Engineer: Which surface of the target does this antibody Fv cover?

Analyst: A patch of helices and adjoining loops on EthD, the ethyl tert-butyl ether degradation protein from a Rhodobiaceae bacterium, where charged side chains surround a few hydrophobic ones. Every structure and outcome here comes from computation, with nothing measured in an assay.

Engineer: The target sequence is: MIKLSFCLTRKSHLSRSEFQDYWINKHAPLVKSVSKDLKILKYDQIHCQNFDYLDTLRRARVPEGDFPHDYDGIAELYWGSWNIFKNINNEKKSRDAARLLWEDESKFINFHKSPQMFSNIKEIF

The starting design is: VH: EVQLVESGGGLVQPGGSLRLSCAASGFTSSNYAMHWVRQAPGKGLEWVASIDVKEGSTSYADSVKGRFTISADTSKNTAYLQMNSLRAEDTAVYYCARREAALFQYWGQGTLVTVSS VL: DIQMTQSPSSLSASVGDRVTITCRASQSIYNDLAWYQQKPGKAPKLLIYSAFLLQSGVPSRFSGSRSGTDFTLTISSLQPEDFATYYCQQLYDGSYTFGQGTKVEIK

Here is the predicted structure of the unmutated complex.
């Protein structure tokens, strides 16, 4: 099983609440509607929040200077294997589904500040 | 269906005041940033002001700062533009707009403000 | 503020012509540019977002492109309903600057 993590930064003139509301209310249903075409096994939205104590945790590890870049959310998408993911673009309906998601993402995500990464999962518990 | 209806435009003398209304339907306006964009006769579009009720923030173009005030009444699902110290160059059609994410997708039909010198 | 310089200010064309309108940003705005069509007495209508993506319901004869800070709207074969004024808008920051517009008139 492989995971894509998409660490999201909002477009600069959106508030975090505008971003998160669009993401869950407009984008999430779109992902669900094309999930079979894209062979997505699981989709999680991690909505970043400003809870107290976070700066204390951060300062314990970064004793001075600016903290690393904050994100507004993290999208986590899961596939059965790399071969399954790699072969998605072989079908037109899957390419059309991927384009649909990309087009919607361009409305609210600052792509040049939103890194993506593939990972293998090591479950410890 | 998302709809925006502007009202309150009219003829006013220089130095006068006018309040525009933008009645929203098909959505809860306090959940979105609401905008005013104007267009002088025969001229281009100029963004004027925005309000985000949820964030408690307002912003204005430099050309209207100190003279115009954007506000909202959530119970009436309506945004307002209070225009004071009006000048001839404020003569324009005033559009209400709502963004869908970053995009100015929804527009009213506009209301004409004429400031005669 | 980010300035958007649009050209030409007007053009005359015939049905079936290829029409090209340009917009230049005063700084990098990446792909954060929209194109609008406005007909007389009507509100602007969003045509293109993210420099090259067609809004739903917009005919495929419209296209957008980008080279650095230069953006282009192209109408591949002008139709009678395309005689209008076109605006670019930067959506990179909170000043939301528009170009001054391009009027496309019938020849």

Numbering runs sequentially along each chain. Residues marked heavy or light are the binder's, and the rest are the target's.

The first step is heavy E100D/A102V, both in CDR-H3. Heavy E100 lies against Y22 and forms a salt bridge with K26, while heavy A102 touches K11 and shares a backbone hydrogen bond with K107. Would this count as affinity maturation?

Analyst: No, predicted affinity erodes sharply, and no reliable binding geometry emerges. Aspartate may fall short of K26, or valine may crowd the backbone pairing.

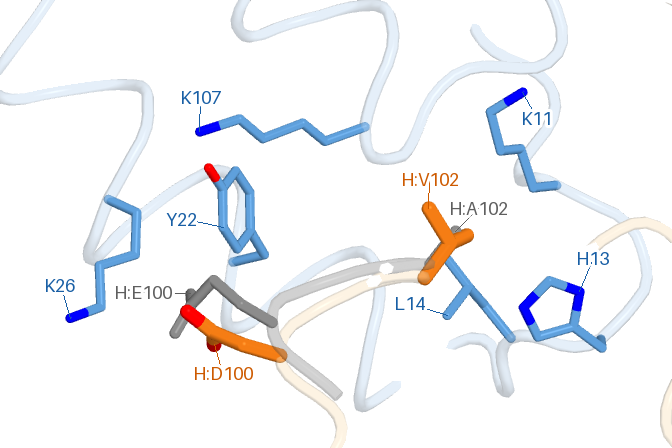
Heavy E100D/A102V near target K11, Y22, K26 and K107, with old side chains gray, new ones orange and target residues blue. In every panel, a dashed line is a polar contact in that particular model; a bond that most other predictions lack is treated as absent in the text.

Engineer: What does heavy E100G with light D32G/S50G do to binding? Heavy E100 pairs with K26, light D32 pairs with K11, and light S50 hydrogen-bonds to S106.

Analyst: It greatly weakens predicted binding, leaving the antibody's placement uncertain. Stripping the acidic partners from both lysines is a plausible cause, though glycine may also loosen the loops.

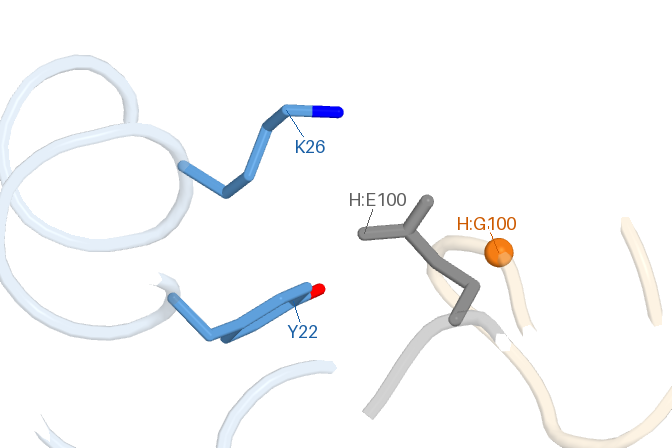
Heavy E100G, laid onto the starting pose, beside target Y22 and K26.

Engineer: Does heavy D52Y/A101F reduce binding? Heavy D52 sits near the like-charged E18, and heavy A101 nestles among Y22, K107 and F108.

Analyst: Yes, predicted binding falls steeply, and the modelled complex is unreliable. Phenylalanine may overfill the space around the alanine, but the tyrosine could also be responsible.

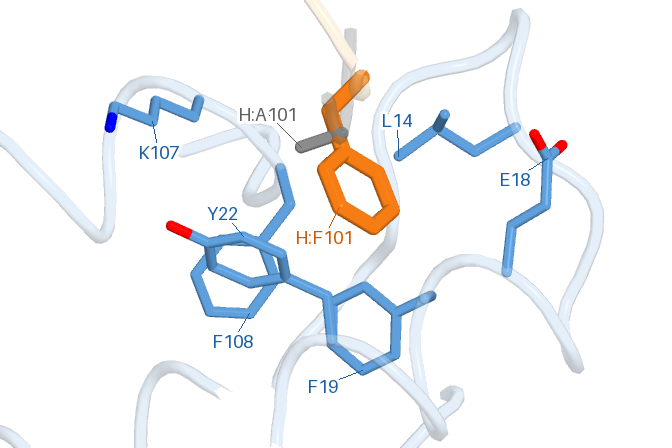
Heavy A101F among target L14, E18, Y22, K107 and F108.

Engineer: Heavy R99 rests against H13 and forms a salt bridge with E18. Would heavy R99G mature affinity?

Analyst: No, predicted affinity drops heavily, with no trustworthy pose. This edit stands alone, so the arginine matters, probably by supplying both a countercharge and a long surface against the histidine.

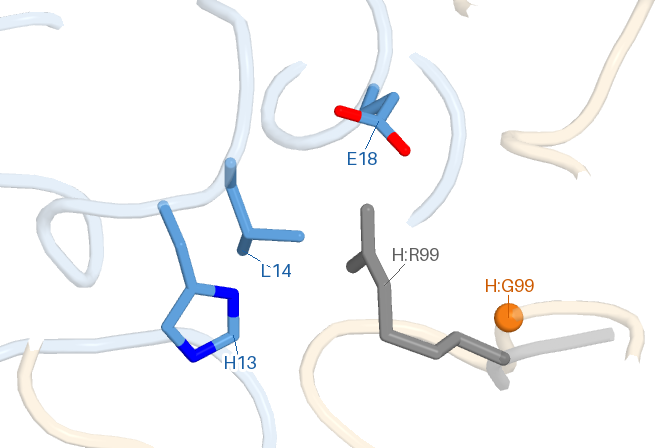
Heavy R99G beside target H13, L14 and E18.

Engineer: Light Y30 leans on H112, and light D93 only grazes S12 and H13. What does light Y30W/D93K do?

Analyst: It weakens predicted binding severely, and the docking becomes uncertain. The larger ring may not fit, or the charge reversal may be unwelcome near a lysine-rich surface.

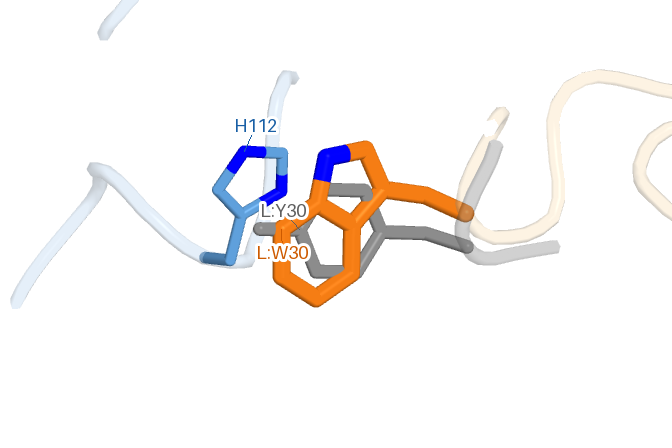
Light Y30W, laid onto the starting pose, beside target H112.

Engineer: Heavy L103 lies against K107. Does heavy L103Q reduce binding?

Analyst: Yes, the prediction is weaker, so the starting design remains the current lead. Glutamine still touches K107, but leucine probably suits the hydrocarbon stem of that lysine better than a polar amide does.

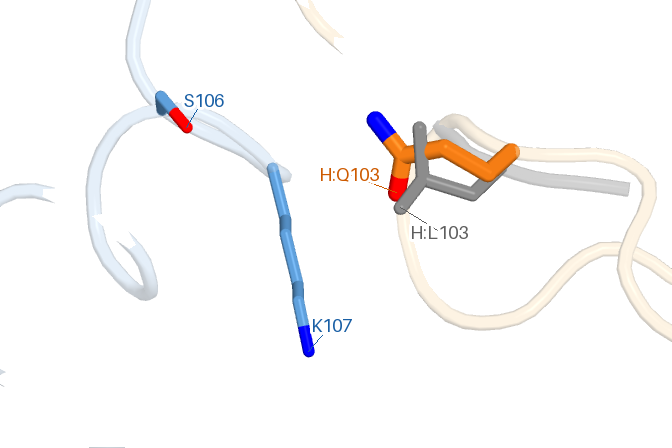
Heavy L103Q beside target S106 and K107.

Engineer: Light L53, in CDR-L2, contacts W102 and E103. Would light L53I be affinity-maturing?

Analyst: Yes, predicted affinity improves, and this becomes the current lead. Isoleucine touches the same residues, while light Y49 loses its hydrogen bond to the E103 backbone. The contacts don't explain the gain, though the different branching may fit the helix better.

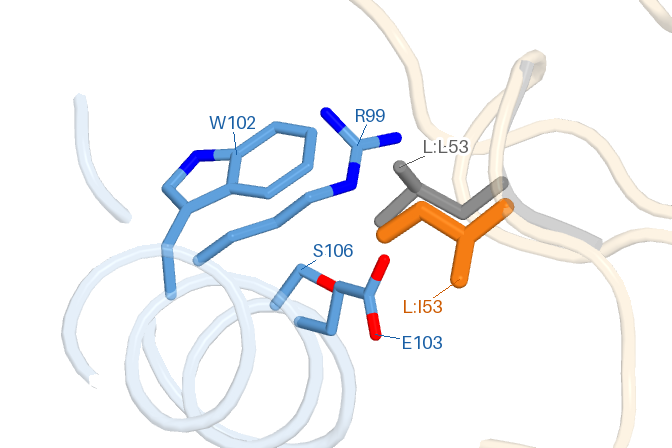
Light L53I beside target W102, E103 and S106.

Engineer: What does heavy A101V with light S50A do? The alanine sits among Y22, K107 and F108, and the serine hydrogen-bonds to S106.

Analyst: It strengthens predicted binding, and both edits join the current lead. Valine keeps those neighbours, reaches L14, and makes backbone hydrogen bonds to H13 and E18. Light A50 rests against S106, light Y49 regains its hydrogen bond, and heavy E55 gains one to S15. Valine plausibly fills a hydrophobic pocket more completely, but either edit could be behind the gain.

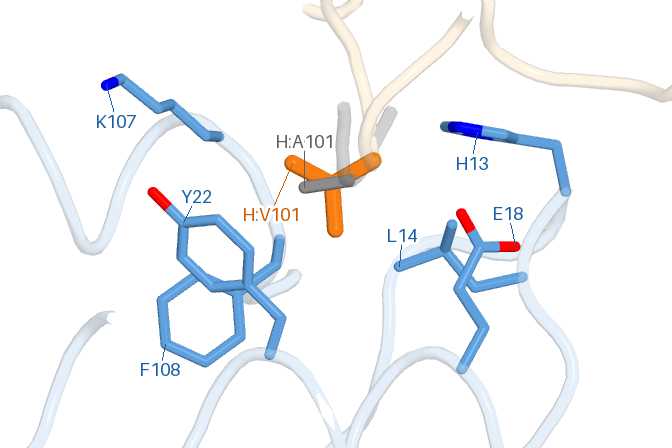
Heavy A101V among target H13, L14, E18, Y22, K107 and F108.

Engineer: Does heavy R99G/V101A with light L91Y reduce binding? The arginine pairs with E18, the valine occupies that pocket, and the backbone of light L91 hydrogen-bonds to H13.

Analyst: Yes, by a large predicted margin. Glycine makes no lasting contact, alanine lets go of Y22, and heavy E100 loses its salt bridge. New contacts from light Y91 to K11 and H13, and from heavy N31 to S17 and E18, don't compensate. Losing the arginine is a likely contributor, since that alone is so costly.

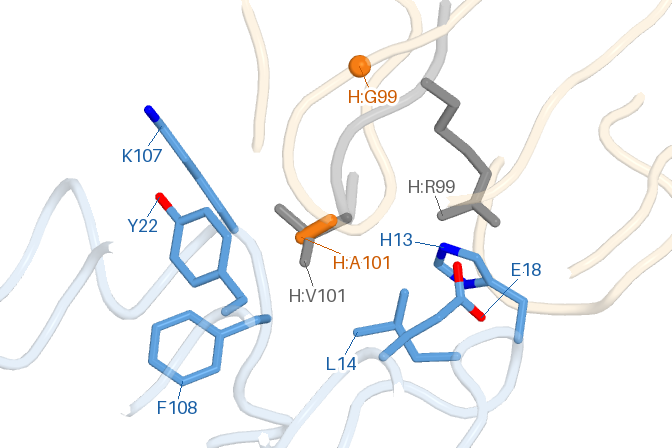
Heavy R99G/V101A near target H13, L14, E18, Y22 and F108.

Engineer: Heavy Y32 hydrogen-bonds to K26, heavy V101 fills the pocket, and light Y92 touches S12 and bonds through its backbone to S12 and H13. Would heavy Y32F/V101G with light Y92F mature affinity?

Analyst: No, predicted affinity erodes. Heavy F32 lacks the hydroxyl for K26, glycine hardly reaches the pocket walls, and light F92 keeps only the S12 backbone bond. Heavy K54 also loses its salt bridge with D21, although heavy N31 gains hydrogen bonds nearby. The emptied pocket may be one cause among several.

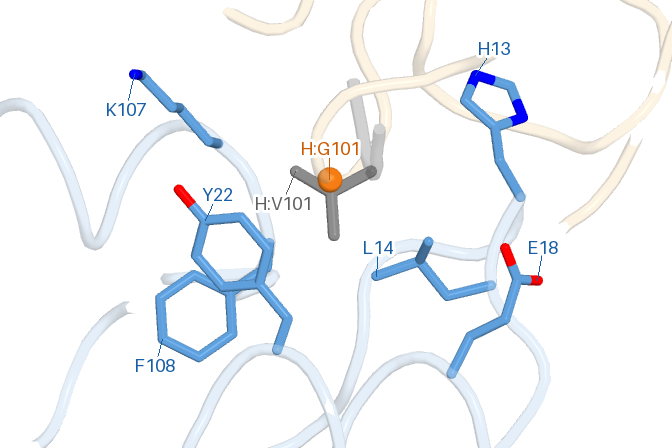
Heavy V101G among target L14, Y22, K107 and F108.

Engineer: What does heavy V101Y with light Y92Q do? Again, the valine is in the pocket and the tyrosine runs along S12 and H13.

Analyst: Predicted binding weakens drastically, with no dependable arrangement of the complex. As with phenylalanine, a ring at heavy 101 may be too large, though the light edit clouds that reading.

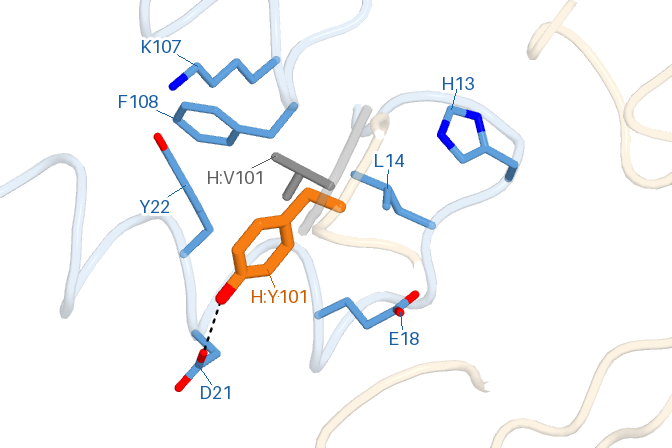
Heavy V101Y among target L14, E18, Y22, K107 and F108.

Engineer: Does heavy D52N with light N31D/L91I reduce binding? Heavy D52 is near E18, light N31 just brushes H112, and light L91 has its backbone bond to H13.

Analyst: No, predicted binding increases, and all three enter the current lead. Heavy N52 hardly touches E18, light D31 hydrogen-bonds to H112, and light I91 keeps the backbone bond while also pressing against H13. Heavy V101 loses its bond to E18. Reduced charge repulsion and closer contact with the histidines could each help.

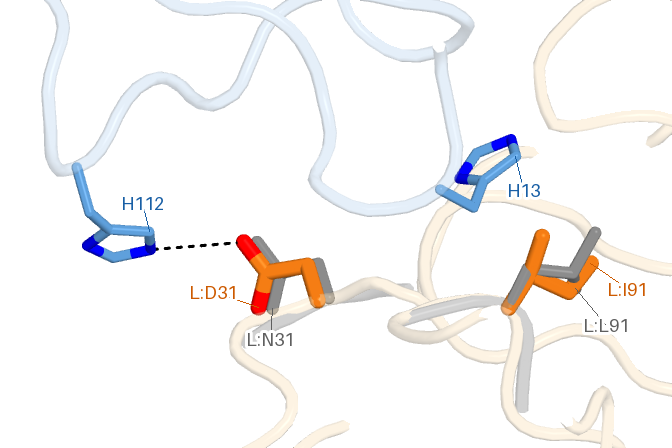
Light N31D/L91I beside target H13 and H112.

Engineer: Heavy V101 still contacts L14, Y22, K107 and F108, with a backbone bond to H13. Would heavy V101H be a maturing edit?

Analyst: No, predicted affinity falls sharply. Histidine retains only Y22 and K107. Heavy E100 loses Y22 and K26, and light D31 loses H112, while heavy N52 gains a hydrogen bond to E18. As a lone edit, this is the clearest suggestion that a bulkier, polar ring fits the pocket poorly and disturbs its neighbours.

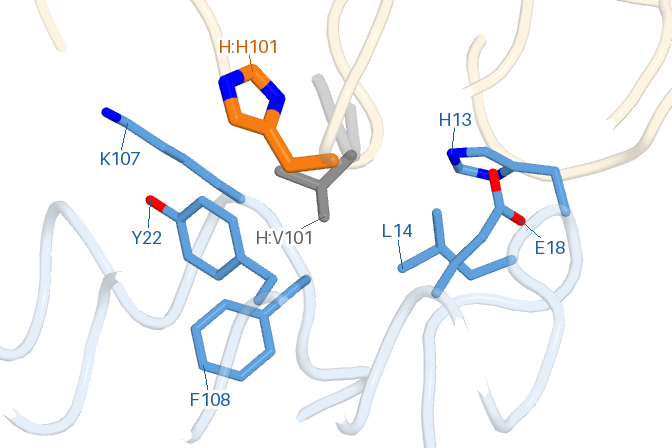
Heavy V101H among target L14, Y22, K107 and F108.

Engineer: Light A50 touches S106, and light Y92 lies along S12 with a backbone bond to H13. What does light A50I/Y92D do?

Analyst: It weakens predicted binding. Isoleucine still meets S106, but aspartate scarcely reaches S12 or H13, and the hydrogen bonds from light D31 and light Y49 disappear. Losing the tyrosine's surface or adding bulk at light 50 could unsettle the light chain.

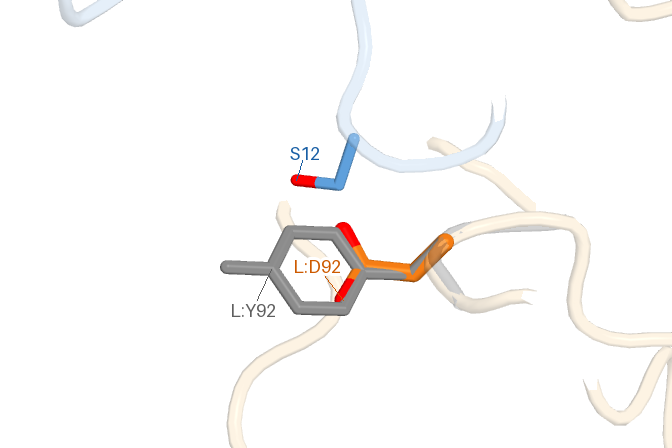
Light Y92D beside target S12.

Engineer: Does heavy E55F with light I53V/I91Y reduce binding? Heavy E55 hydrogen-bonds to S15 and S17, though it sits near the like-charged D21. Light I53 contacts W102 and E103, and light I91 contacts H13.

Analyst: Yes, the predicted loss is large. Phenylalanine touches S17 but cannot make those hydrogen bonds, and valine keeps the same neighbours. Tyrosine stays against H13 without the backbone bond, and heavy A102 loses K11. The missing hydrogen bonds may explain much of it, but no edit is isolated.

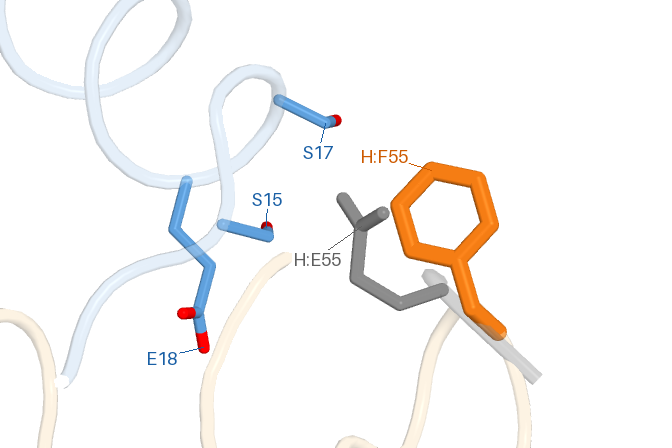
Heavy E55F beside target S15, S17 and E18.

Engineer: Which design is best overall?

Analyst: The one carrying heavy D52N/A101V and light N31D/S50A/L53I/L91I. It has a confidently modelled interface and is predicted to bind far better than the start.

Its sequence is: VH: EVQLVESGGGLVQPGGSLRLSCAASGFTSSNYAMHWVRQAPGKGLEWVASINVKEGSTSYADSVKGRFTISADTSKNTAYLQMNSLRAEDTAVYYCARREVALFQYWGQGTLVTVSS VL: DIQMTQSPSSLSASVGDRVTITCRASQSIYDDLAWYQQKPGKAPKLLIYAAFILQSGVPSRFSGSRSGTDFTLTISSLQPEDFATYYCQQIYDGSYTFGQGTKVEIK

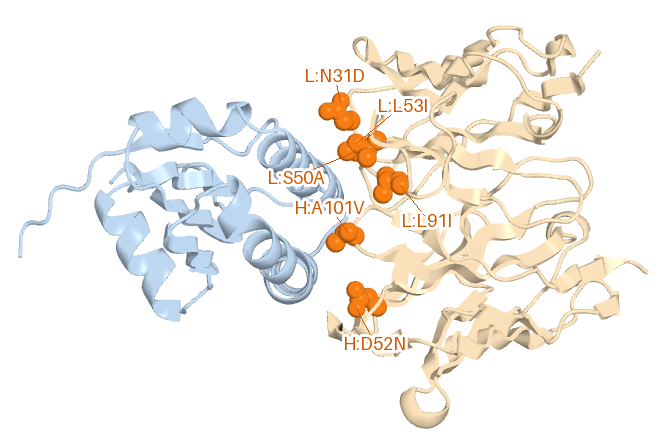
The final complex, with the target pale blue, the binder pale orange and side chains that differ from the start as orange spheres.

Engineer: What does this target want from a binder?

Analyst: The predictions favor an interface centred on CDR-H3. They call for arginine at heavy 99 against H13 and E18, a compact hydrophobic residue such as valine at heavy 101 among L14, Y22, K107 and F108, and leucine at heavy 103 along K107. On the light chain they favor isoleucine at 53, beside W102.

Other preferences are less certain because they rest on combined edits. Heavy E100 and light D32 offer acids to K26 and K11, heavy E55 bonds to the serines, and neutral heavy N52 avoids repelling E18. Heavy A102 and light A50 stay small, light Y30 and light D31 meet H112, and light I91 and light Y92 hold the loop around H13.

The predictions argue against removing the salt bridges, making heavy 103 polar, or putting a ring at heavy 101. Glycine there, tyrosine at light 91 and replacements for light Y92 also appear only in designs predicted to bind more weakly.